Biochemist: A binder here has to cover greasy side chains while also satisfying the amides, histidine, lysines and exposed backbone around them. How does a small helical protein do both? The target is a bacterial DNA-binding response regulator, and the binder is a 64-residue minibinder.

The target sequence is: MSKILIVEDQILIANHIKNILTDSDFNNIEMAHNTDDATKMICIFNPDIILLDINLQGNHNGIVWAKEQVTNSQIIFITGQIEKETMLKAFEVNPVTYLTKPVKKTDLIAAIELANIKNKINYVIVKNGFDEVKVNFDDILFLKSDKNYIDIQLTNKIITIRNTLDNFYKELDADVFCRIHRSYVVNKSKVTQKKTSSILIKNYELPISRNFSFDF

The starting binder is: MTPAERVVEEFRAKVERDPGDVETLFWAGFGRLMEAVEELPPEEAELKQRTFDAYFNIFDEFSQ

Predicted starting complex, target first:
């Protein structure tokens, strides 16, 4: 559940934005009404997404504050107007997008969803012998478990790790990977054919067991 | 009815006549909304917020 920080000095506006978000099932929300409190909230709350008024406290202080204080959060700017000079300064922060005031509910929700897509972790870090290896989800064809070991099948190699499939599957994105057998987890985007009791990934045919299913 | 509630009702009526102008009408009435909300006593914070939200909800309804 994404952690959202609203940075807006107008309390009525901040509360309205919070109400829009809670009505849309975003419930992990904090607010700050000035830059000092916003800086404290970054440390305490560690937000994934910051909704940030460009003109916090009267000047373009939101842009300056973001440049100086924000490193690990996706930024969505909220602005009363979009001037070319302001837009160019804000680009240096690399925000997800800009929303104009008054903030439309549909635009706000869409911006949050876009920020969530950009924040999705698309890899795992695993031990390969004594080394830690970053493995992108897109490079994984499927997982095969054998007792307390998992073979991570990539296009041209296998990485074997000591883990159970139940535990390791929890670290994976359920939108990308599907468990089809007690011993197999597949990358859905790599499946080329579904048969009655199996699926095909490249030259591999993997069984679907009775208690599991696969849908494209 | 409070002056703030009257501002909200006037905004809805104007937007219903000219829905394509919802953003312009929002800003045209916003100053009056804030004045009317600030006239409410500080102990009426929930009423201030509900009235403010009602004004914004009209904007949301007609802006898709």
């Amino acid at each position: 559940m994404s952690k959202i920080l609203i940075v807006e000095d107008q309390i009525l506006i901040a509360n309205h934005i919070k109400n829009i978000l809670t009505d849309s099932d975003f419930n992990n929300i904090e607010m700050a009404h000035n830059t000092d409190d916003a800086t404290k909230m970054i440390c305490i709350f560690n937000p994934d997404i910051i909704l940030l008024d460009i003109n916090l406290q009267g000047n373009h202080n939101g842009i300056v504050w973001a440049k100086e204080q924000v490193t690990n959060s996706q930024i969505i700017f909220i602005t009363g107007q979009i001037e070319k000079e302001t837009m160019l300064k804000a680009f240096e922060v690399n925000p997800v997008t800009y929303l104009t005031k008054p903030v439309k509910k549909t635009d706000l929700i869409a911006a949050i969803e876009l920020a969530n897509i950009k924040n999705k972790i698309n890899y795992v870090i695993v031990k390969n012998g004594f080394d830690e290896v970053k493995v992108n989800f897109d490079d994984i064809l499927f997982l095969k478990s054998d007792k307390n070991y998992i073979d991570i099948q990539l296009t041209n190699k296998i990485i074997t790790i000591r883990n159970t499939l139940d535990n390791f599957y929890k670290e994976l994105d359920a939108d990308v990977f599907c468990r089809i057998h007690r011993s197999y987890v597949v990358n859905k985007s790599k499946v080329t054919q579904k048969k009655t009791s199996s699926i095909l990934i490249k030259n591999y045919e993997l069984p679907i067991s009775r208690n599991f299913s696969f849908d494209f | 009815m409070t002056p703030a509630e009257r501002v909200v009702e006037e905004f809805r009526a104007k937007v219903e006549r000219d829905p394509g102008d919802v953003e312009t009408l929002f800003w045209a009435g916003f100053g009056r909304l804030m004045e009317a909300v600030e006239e409410l006593p500080p102990e009426e914070a929930e009423l201030k917020q509900r009235t403010f939200d009602a004004y914004f909800n009209i904007f949301d309804e007609f802006s898709q």

Structural biologist: It mainly uses its third helix, with help from the second, to span a helical patch around the target's Leu12 and His16 and a loop around its Pro102. All the structures and changes in binding I describe are computed predictions, and none has been checked by measurement.

Biochemist: What does Asp53→Thr do in the binder's third helix?

Structural biologist: It brings a large predicted loss. Asp53 hydrogen-bonds to the target's His16 and Asn19 and rests against the histidine, whereas the threonine design has no reliable placement. A side chain that branches so close to the backbone may fit this polar spot poorly. The start remains the incumbent, our best design so far.

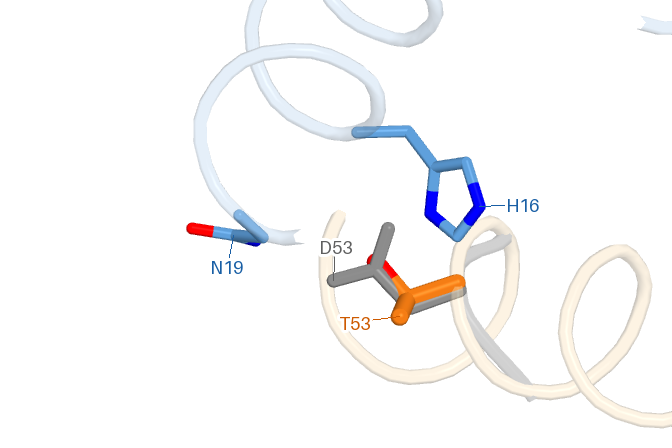
Asp53→Thr is overlaid on the earlier design's pose near target His16 and Asn19, with the old side chain gray, the new one orange and target residues blue. Dashes in these pictures mark polar contacts in a single prediction; the discussion ignores those that don't recur across predictions.

Biochemist: And Phe56→Tyr, a turn along that helix?

Structural biologist: Predicted binding is essentially unchanged. Phe56 lies against the target's His16 and Pro102, bridging helix and loop. Tyrosine keeps both contacts, touches target Val103 and hydrogen-bonds to its backbone. Perhaps that bond only repays the cost of taking the hydroxyl out of water. Phenylalanine stays.

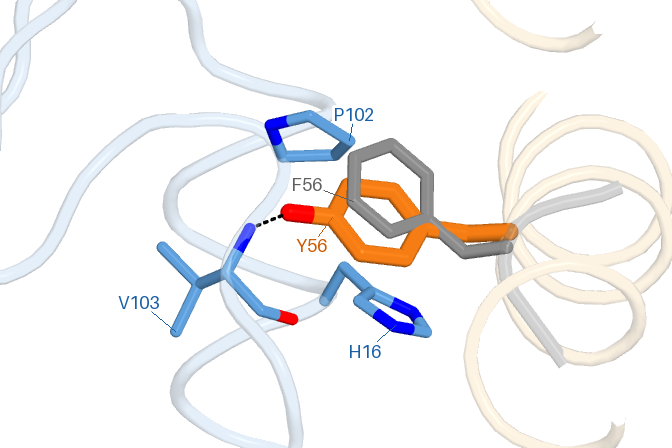
Phe56→Tyr is shown with target His16, Pro102 and Val103.

Biochemist: What about Gln64→Met, at the binder's tail?

Structural biologist: That comes out level in the prediction. Either side chain only grazes the target's Thr106, so exchanging an amide for a thioether probably alters little at the interface. The incumbent keeps glutamine.

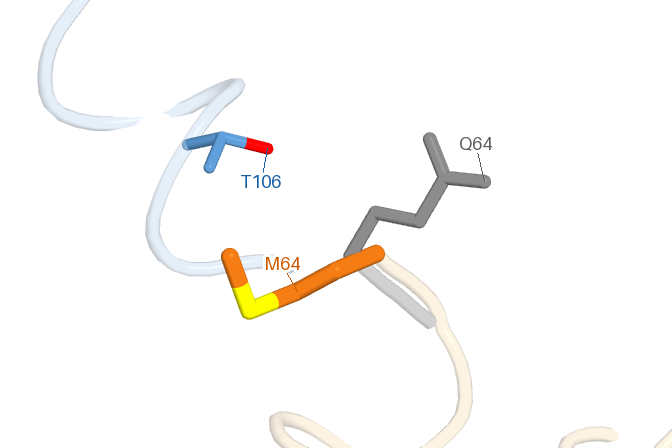
Gln64→Met is shown beside target Thr106.

Biochemist: How does Asp60→Gly fare, late in the third helix?

Structural biologist: The predicted loss is large. Asp60 hydrogen-bonds to the backbone of the target's Lys105, and with glycine the binder cannot be placed with confidence. Glycine removes the carboxylate and tends to loosen helices, and either effect could contribute. Aspartate stays.

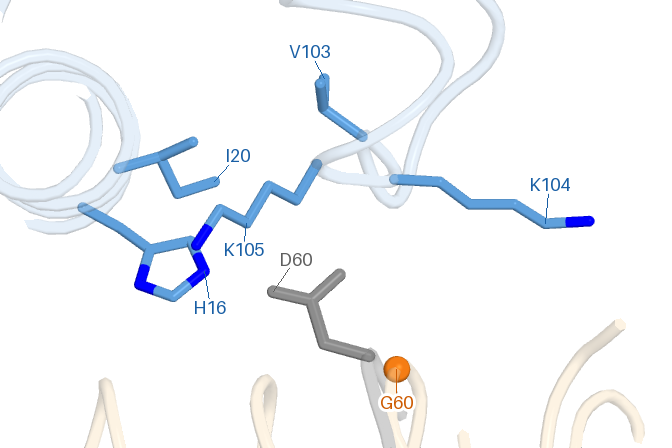
Asp60→Gly is shown with target His16, Ile20, Val103, Lys104 and Lys105.

Biochemist: And its neighbour, with Phe59→Trp?

Structural biologist: This swap gives a predicted gain and makes a new incumbent. Phenylalanine sits against the target's Pro102 and Lys104. Tryptophan does too, but its indole NH offers a donor that phenylalanine lacks, and it is modelled bonding to the backbone at target Pro102 and Val103. A better fit to that loop may outweigh two lost contacts, binder Glu23 with target Pro102 and binder Asp60 with the target's Lys105 backbone.

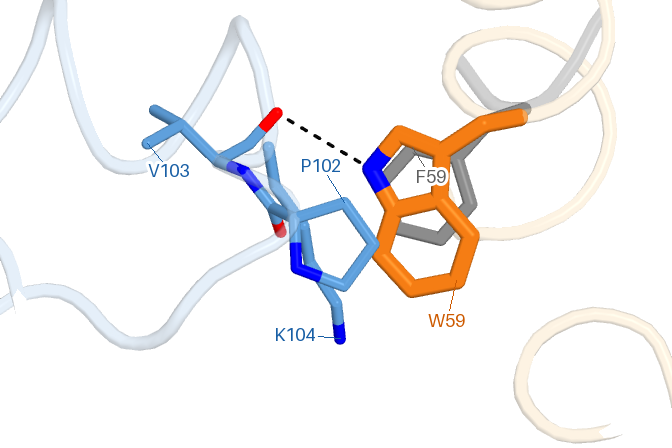
Phe59→Trp is shown with target Pro102, Val103 and Lys104.

Biochemist: What happens with Val37→Leu in the second helix?

Structural biologist: There is a predicted gain, so Leu37 is carried forward alongside Trp59. Both valine and leucine merely brush the target's Leu12, and the contacts don't explain the difference. Leucine generally suits helices better, which is one possible reason.

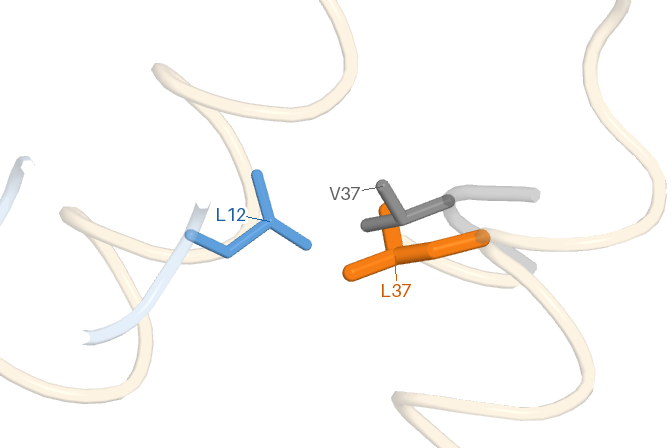
Val37→Leu is shown beside target Leu12.

Biochemist: How does Trp59→Tyr compare with that incumbent?

Structural biologist: It shows a large predicted loss. Tyrosine still meets the target's Pro102 and Lys104, but gives up the packing and backbone hydrogen bond that tryptophan has with Val103 in this incumbent. Binder Asp60 trades target His16 for the Lys105 backbone, and binder Ser63 gains a backbone hydrogen bond with target Lys104. The broader indole seems to suit this loop better than either single ring, and it stays.

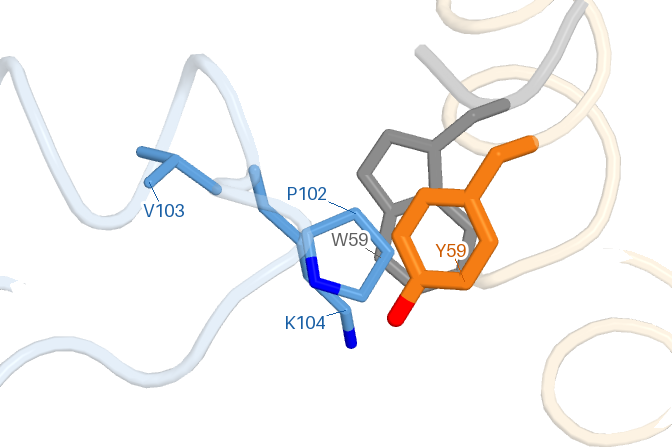
Trp59→Tyr is shown with target Pro102, Val103 and Lys104.

Biochemist: Asp60→Glu keeps the charge and adds a methylene. What follows?

Structural biologist: A large loss is predicted. The incumbent's Asp60 hydrogen-bonds to the target's His16, while glutamate reaches the backbone of its Lys105 instead. Meanwhile binder Trp59 loses its bond to target Val103, and binder Ser63 no longer rests on target Lys104. The extra length may unsettle its neighbours, so aspartate is retained.

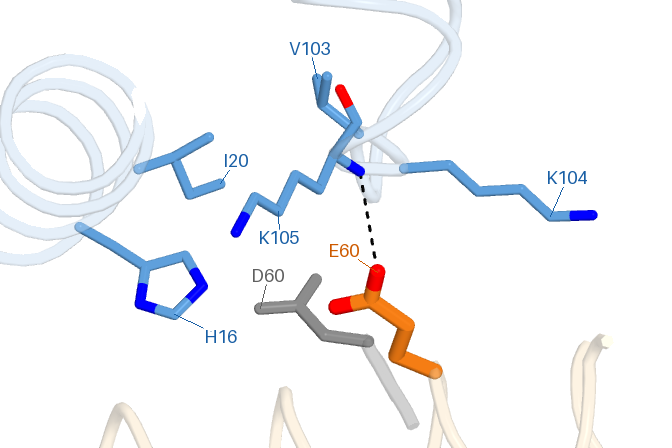
Asp60→Glu is shown with target His16, Ile20, Val103, Lys104 and Lys105.

Biochemist: Gln49→Asn, earlier in the third helix, keeps the amide and removes a methylene. How does that go?

Structural biologist: It produces a large predicted loss. Gln49 lies along the target's Leu12 and Asn15, hydrogen-bonding to Asn15 and to the backbone of Leu12. Asparagine retains only the Asn15 bond, and binder Asp60 also lets go of target His16. The shorter amide apparently cannot reach both partners. Glutamine stays.

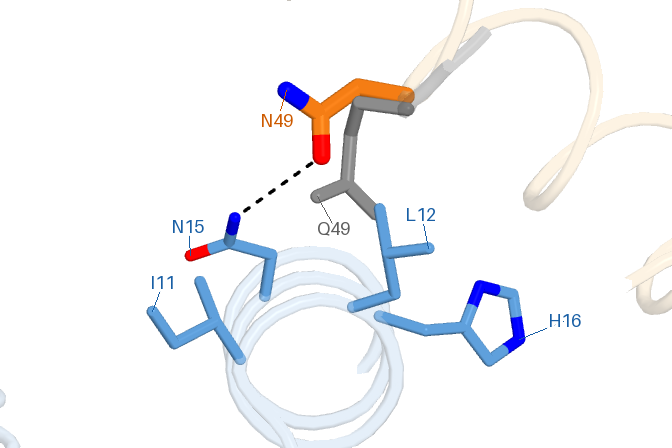
Gln49→Asn is shown with target Ile11, Leu12, Asn15 and His16.

Biochemist: What about Phe52→Ile, on the same helix?

Structural biologist: That is a predicted loss. The ring covers the target's Leu12, Ile13 and His16, while isoleucine reaches only Leu12. Around it, binder Leu37 and Lys48 settle against target Leu12, binder Phe56 gains target Ile13 but loses Pro102, and binder Asp60 loses its bond to target His16. This reshuffling seems not to replace a broad aromatic face, and the incumbent stands.

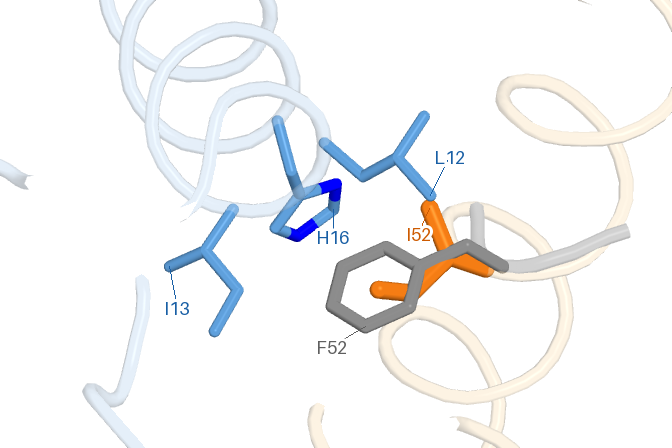
Phe52→Ile is shown with target Leu12, Ile13 and His16.

Biochemist: What is the outcome for Phe56→Arg?

Structural biologist: The design suffers a large predicted loss and is set aside. Phenylalanine bridges the target's His16 and Pro102, but no dependable binding arrangement emerges with arginine. Since tyrosine is tolerated, I infer that this spot prefers an aromatic ring to a flexible, charged chain.

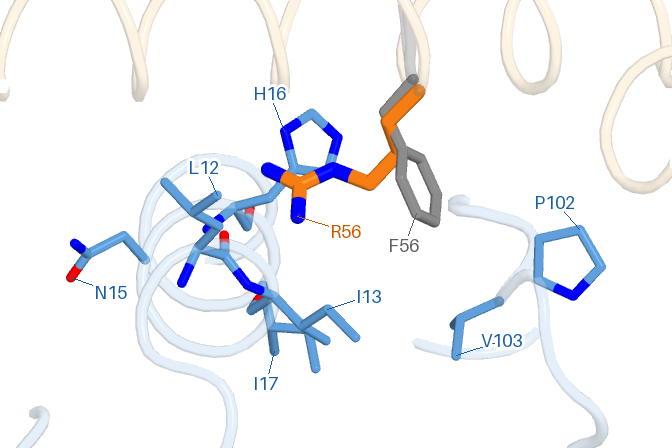
Phe56→Arg is overlaid on the earlier design's pose, with target residues including Ile13, His16, Pro102 and Val103.

Biochemist: And Phe26→Val, in the second helix?

Structural biologist: Here too the predicted loss is large. Phe26 presses against the target's Pro102, a pairing of aromatic ring and proline that is common in proteins. Valine may be too short to do that, though the complex is too uncertain to read its contacts. Phe26 stays.

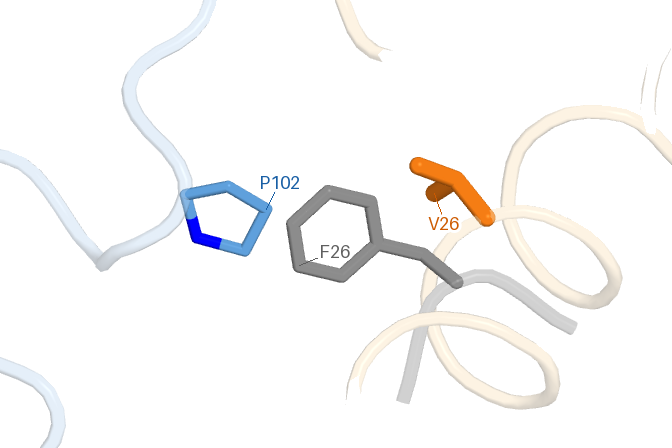
Phe26→Val is shown beside target Pro102.

Biochemist: What about Phe30→Arg, a turn further along?

Structural biologist: It yields a large predicted gain and joins the incumbent. Neither side chain makes a lasting contact with the target, so the effect looks indirect. Binder Asp60 gains a salt bridge to target Lys104 and a bond to the Lys105 backbone, while releasing His16. Binder Trp27 loses contact with target Lys101, and binder Trp59 loses its bond to target Val103. Arginine may change how the helices sit, but the contacts don't settle the cause.

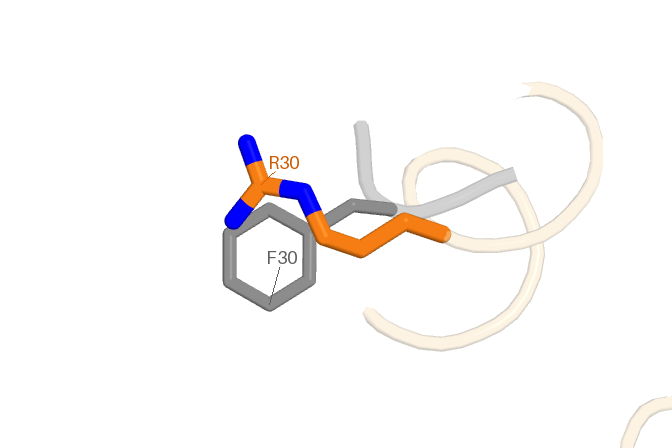
Phe30→Arg is shown with no target residue close enough to be drawn.

Biochemist: How does Ser63→Thr do in the binder's tail?

Structural biologist: No appreciable change is predicted. Both hydroxyls hydrogen-bond to the target's Lys104, and the added methyl appears to make little difference. Serine remains.

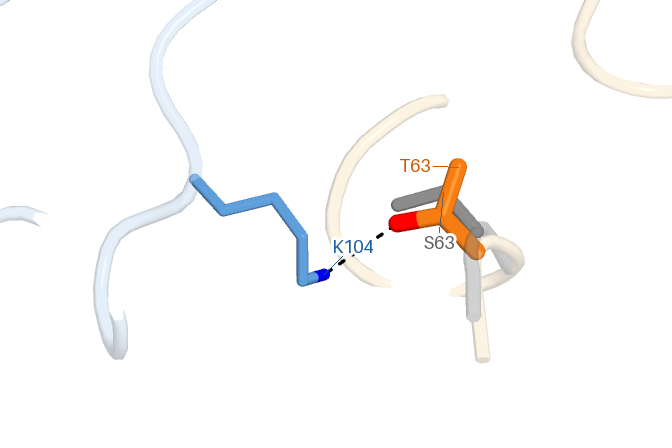
Ser63→Thr is shown beside target Lys104.

Biochemist: And Phe52→Glu?

Structural biologist: The result is a large predicted loss. The ring that covers the target's Leu12, Ile13 and His16 is gone, and the design finds no convincing position. Burying a carboxylate on that largely greasy patch is probably costly. Together with the isoleucine design, this suggests that both size and hydrophobicity matter. Phe52 is kept.

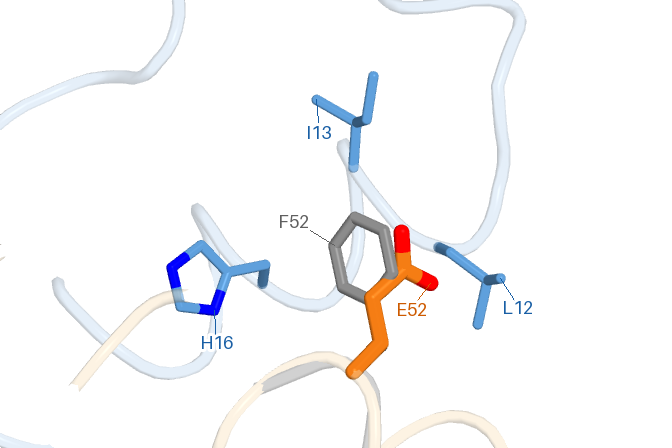
Phe52→Glu is overlaid on the earlier design's pose near target Leu12, Ile13 and His16.

Biochemist: Gln49→Glu keeps the length and changes the end group. What does that do?

Structural biologist: It causes a large predicted loss. Glutamate still touches and hydrogen-bonds to the target's Asn15, but loses both the packing and the backbone bond at Leu12. A carboxylate cannot donate a hydrogen bond to a backbone carbonyl as an amide can. Given the asparagine result, the position seems to need both reach and a donor, and glutamine stays.

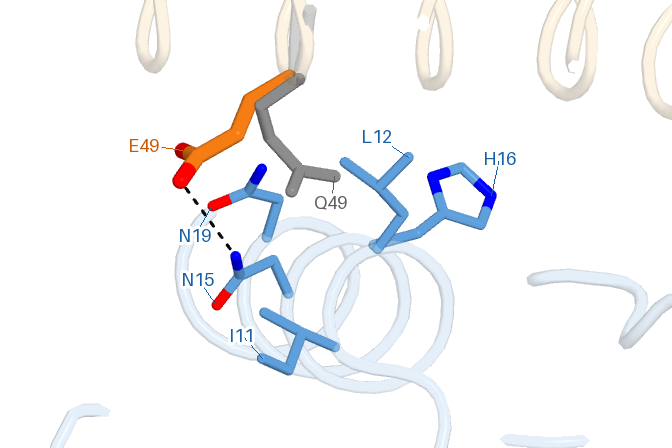
Gln49→Glu is shown with target Ile11, Leu12, Asn15, His16 and Asn19.

Biochemist: What about going from acid to amide, with Asp53→Asn?

Structural biologist: Predicted binding holds about steady, and the incumbent keeps aspartate. Asparagine still rests against the target's His16 but drops the hydrogen bonds to His16 and Asn19. Binder Asn57 picks up a bond to that histidine, possibly compensating. So the threonine result may reflect shape more than lost charge, although the two swaps sit in different backgrounds.

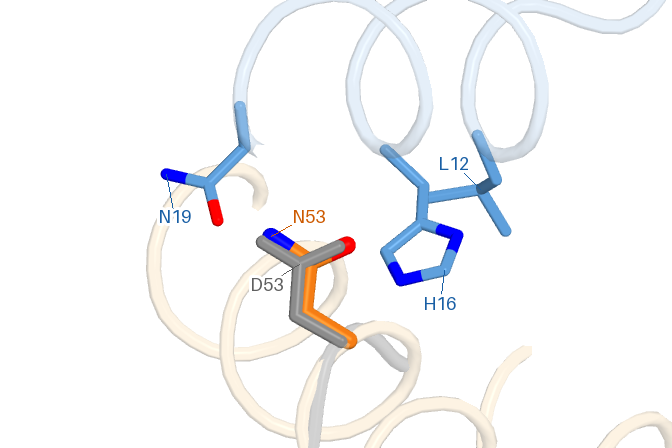
Asp53→Asn is shown with target Leu12, His16 and Asn19.

Biochemist: And Ser63→Asp?

Structural biologist: That swap carries a large predicted loss, so serine stays. Its hydrogen bond to the target's Lys104 becomes a salt bridge, while binder Trp59 loses its packing against target Val103. Binder Asp60 already pairs with that lysine, so another carboxylate might add little and disturb the fit nearby.

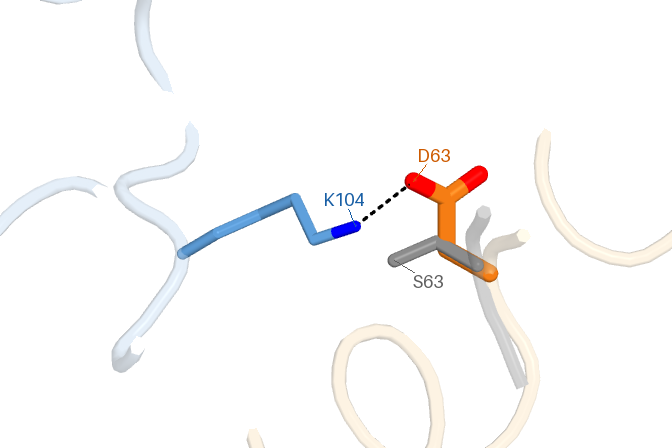
Ser63→Asp is shown beside target Lys104.

Biochemist: Which design comes out best overall?

Structural biologist: The one carrying Phe30→Arg/Val37→Leu/Phe59→Trp, which shows a large predicted gain over the start and has a confidently modelled interface.

Its sequence is: MTPAERVVEEFRAKVERDPGDVETLFWAGRGRLMEALEELPPEEAELKQRTFDAYFNIWDEFSQ

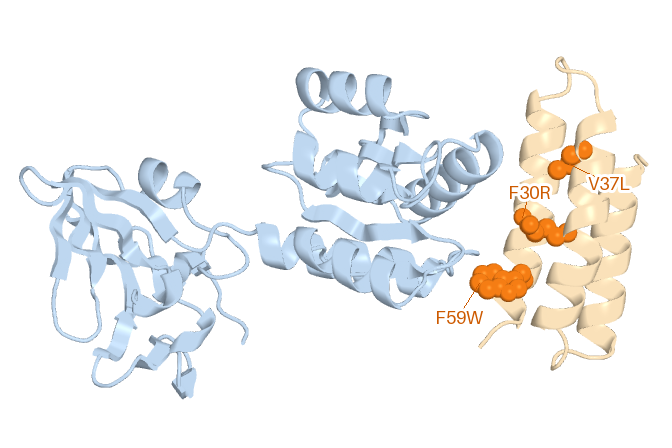
The whole final complex shows the target in pale blue and the binder in pale orange, with the side chains changed by Phe30→Arg/Val37→Leu/Phe59→Trp as orange spheres.

Biochemist: So what does this target want from a binder?

Structural biologist: The predictions favor an aromatic centre with closely fitted polar edges. Binder Phe52 covers the target's Leu12, Ile13 and His16, and phenylalanine or tyrosine at binder position 56 bridges to target Pro102. Binder Phe26 and Trp27 also meet that proline, though no swap tests Trp27. At binder position 59, tryptophan is favored over smaller rings for covering the target's loop from Pro102 to Lys104.

At the edges, they favor binder Gln49 for the target's Leu12 backbone and Asn15, aspartate or asparagine at binder position 53 beside target His16, and binder Asp60 for target Lys104 and the Lys105 backbone. A small hydroxyl suits binder position 63. The binder's Arg30 and Leu37 are favored despite little or no direct contact, so positions outside the main interface deserve attention too.

They argue against shrinking the central rings or replacing them with charges, altering the reach of binder Gln49 or Asp60, placing threonine at binder position 53, and putting an acid at 49 or 63. An added hydrogen bond or salt bridge does not by itself bring a predicted gain, so judge each one by what happens to the packing around it.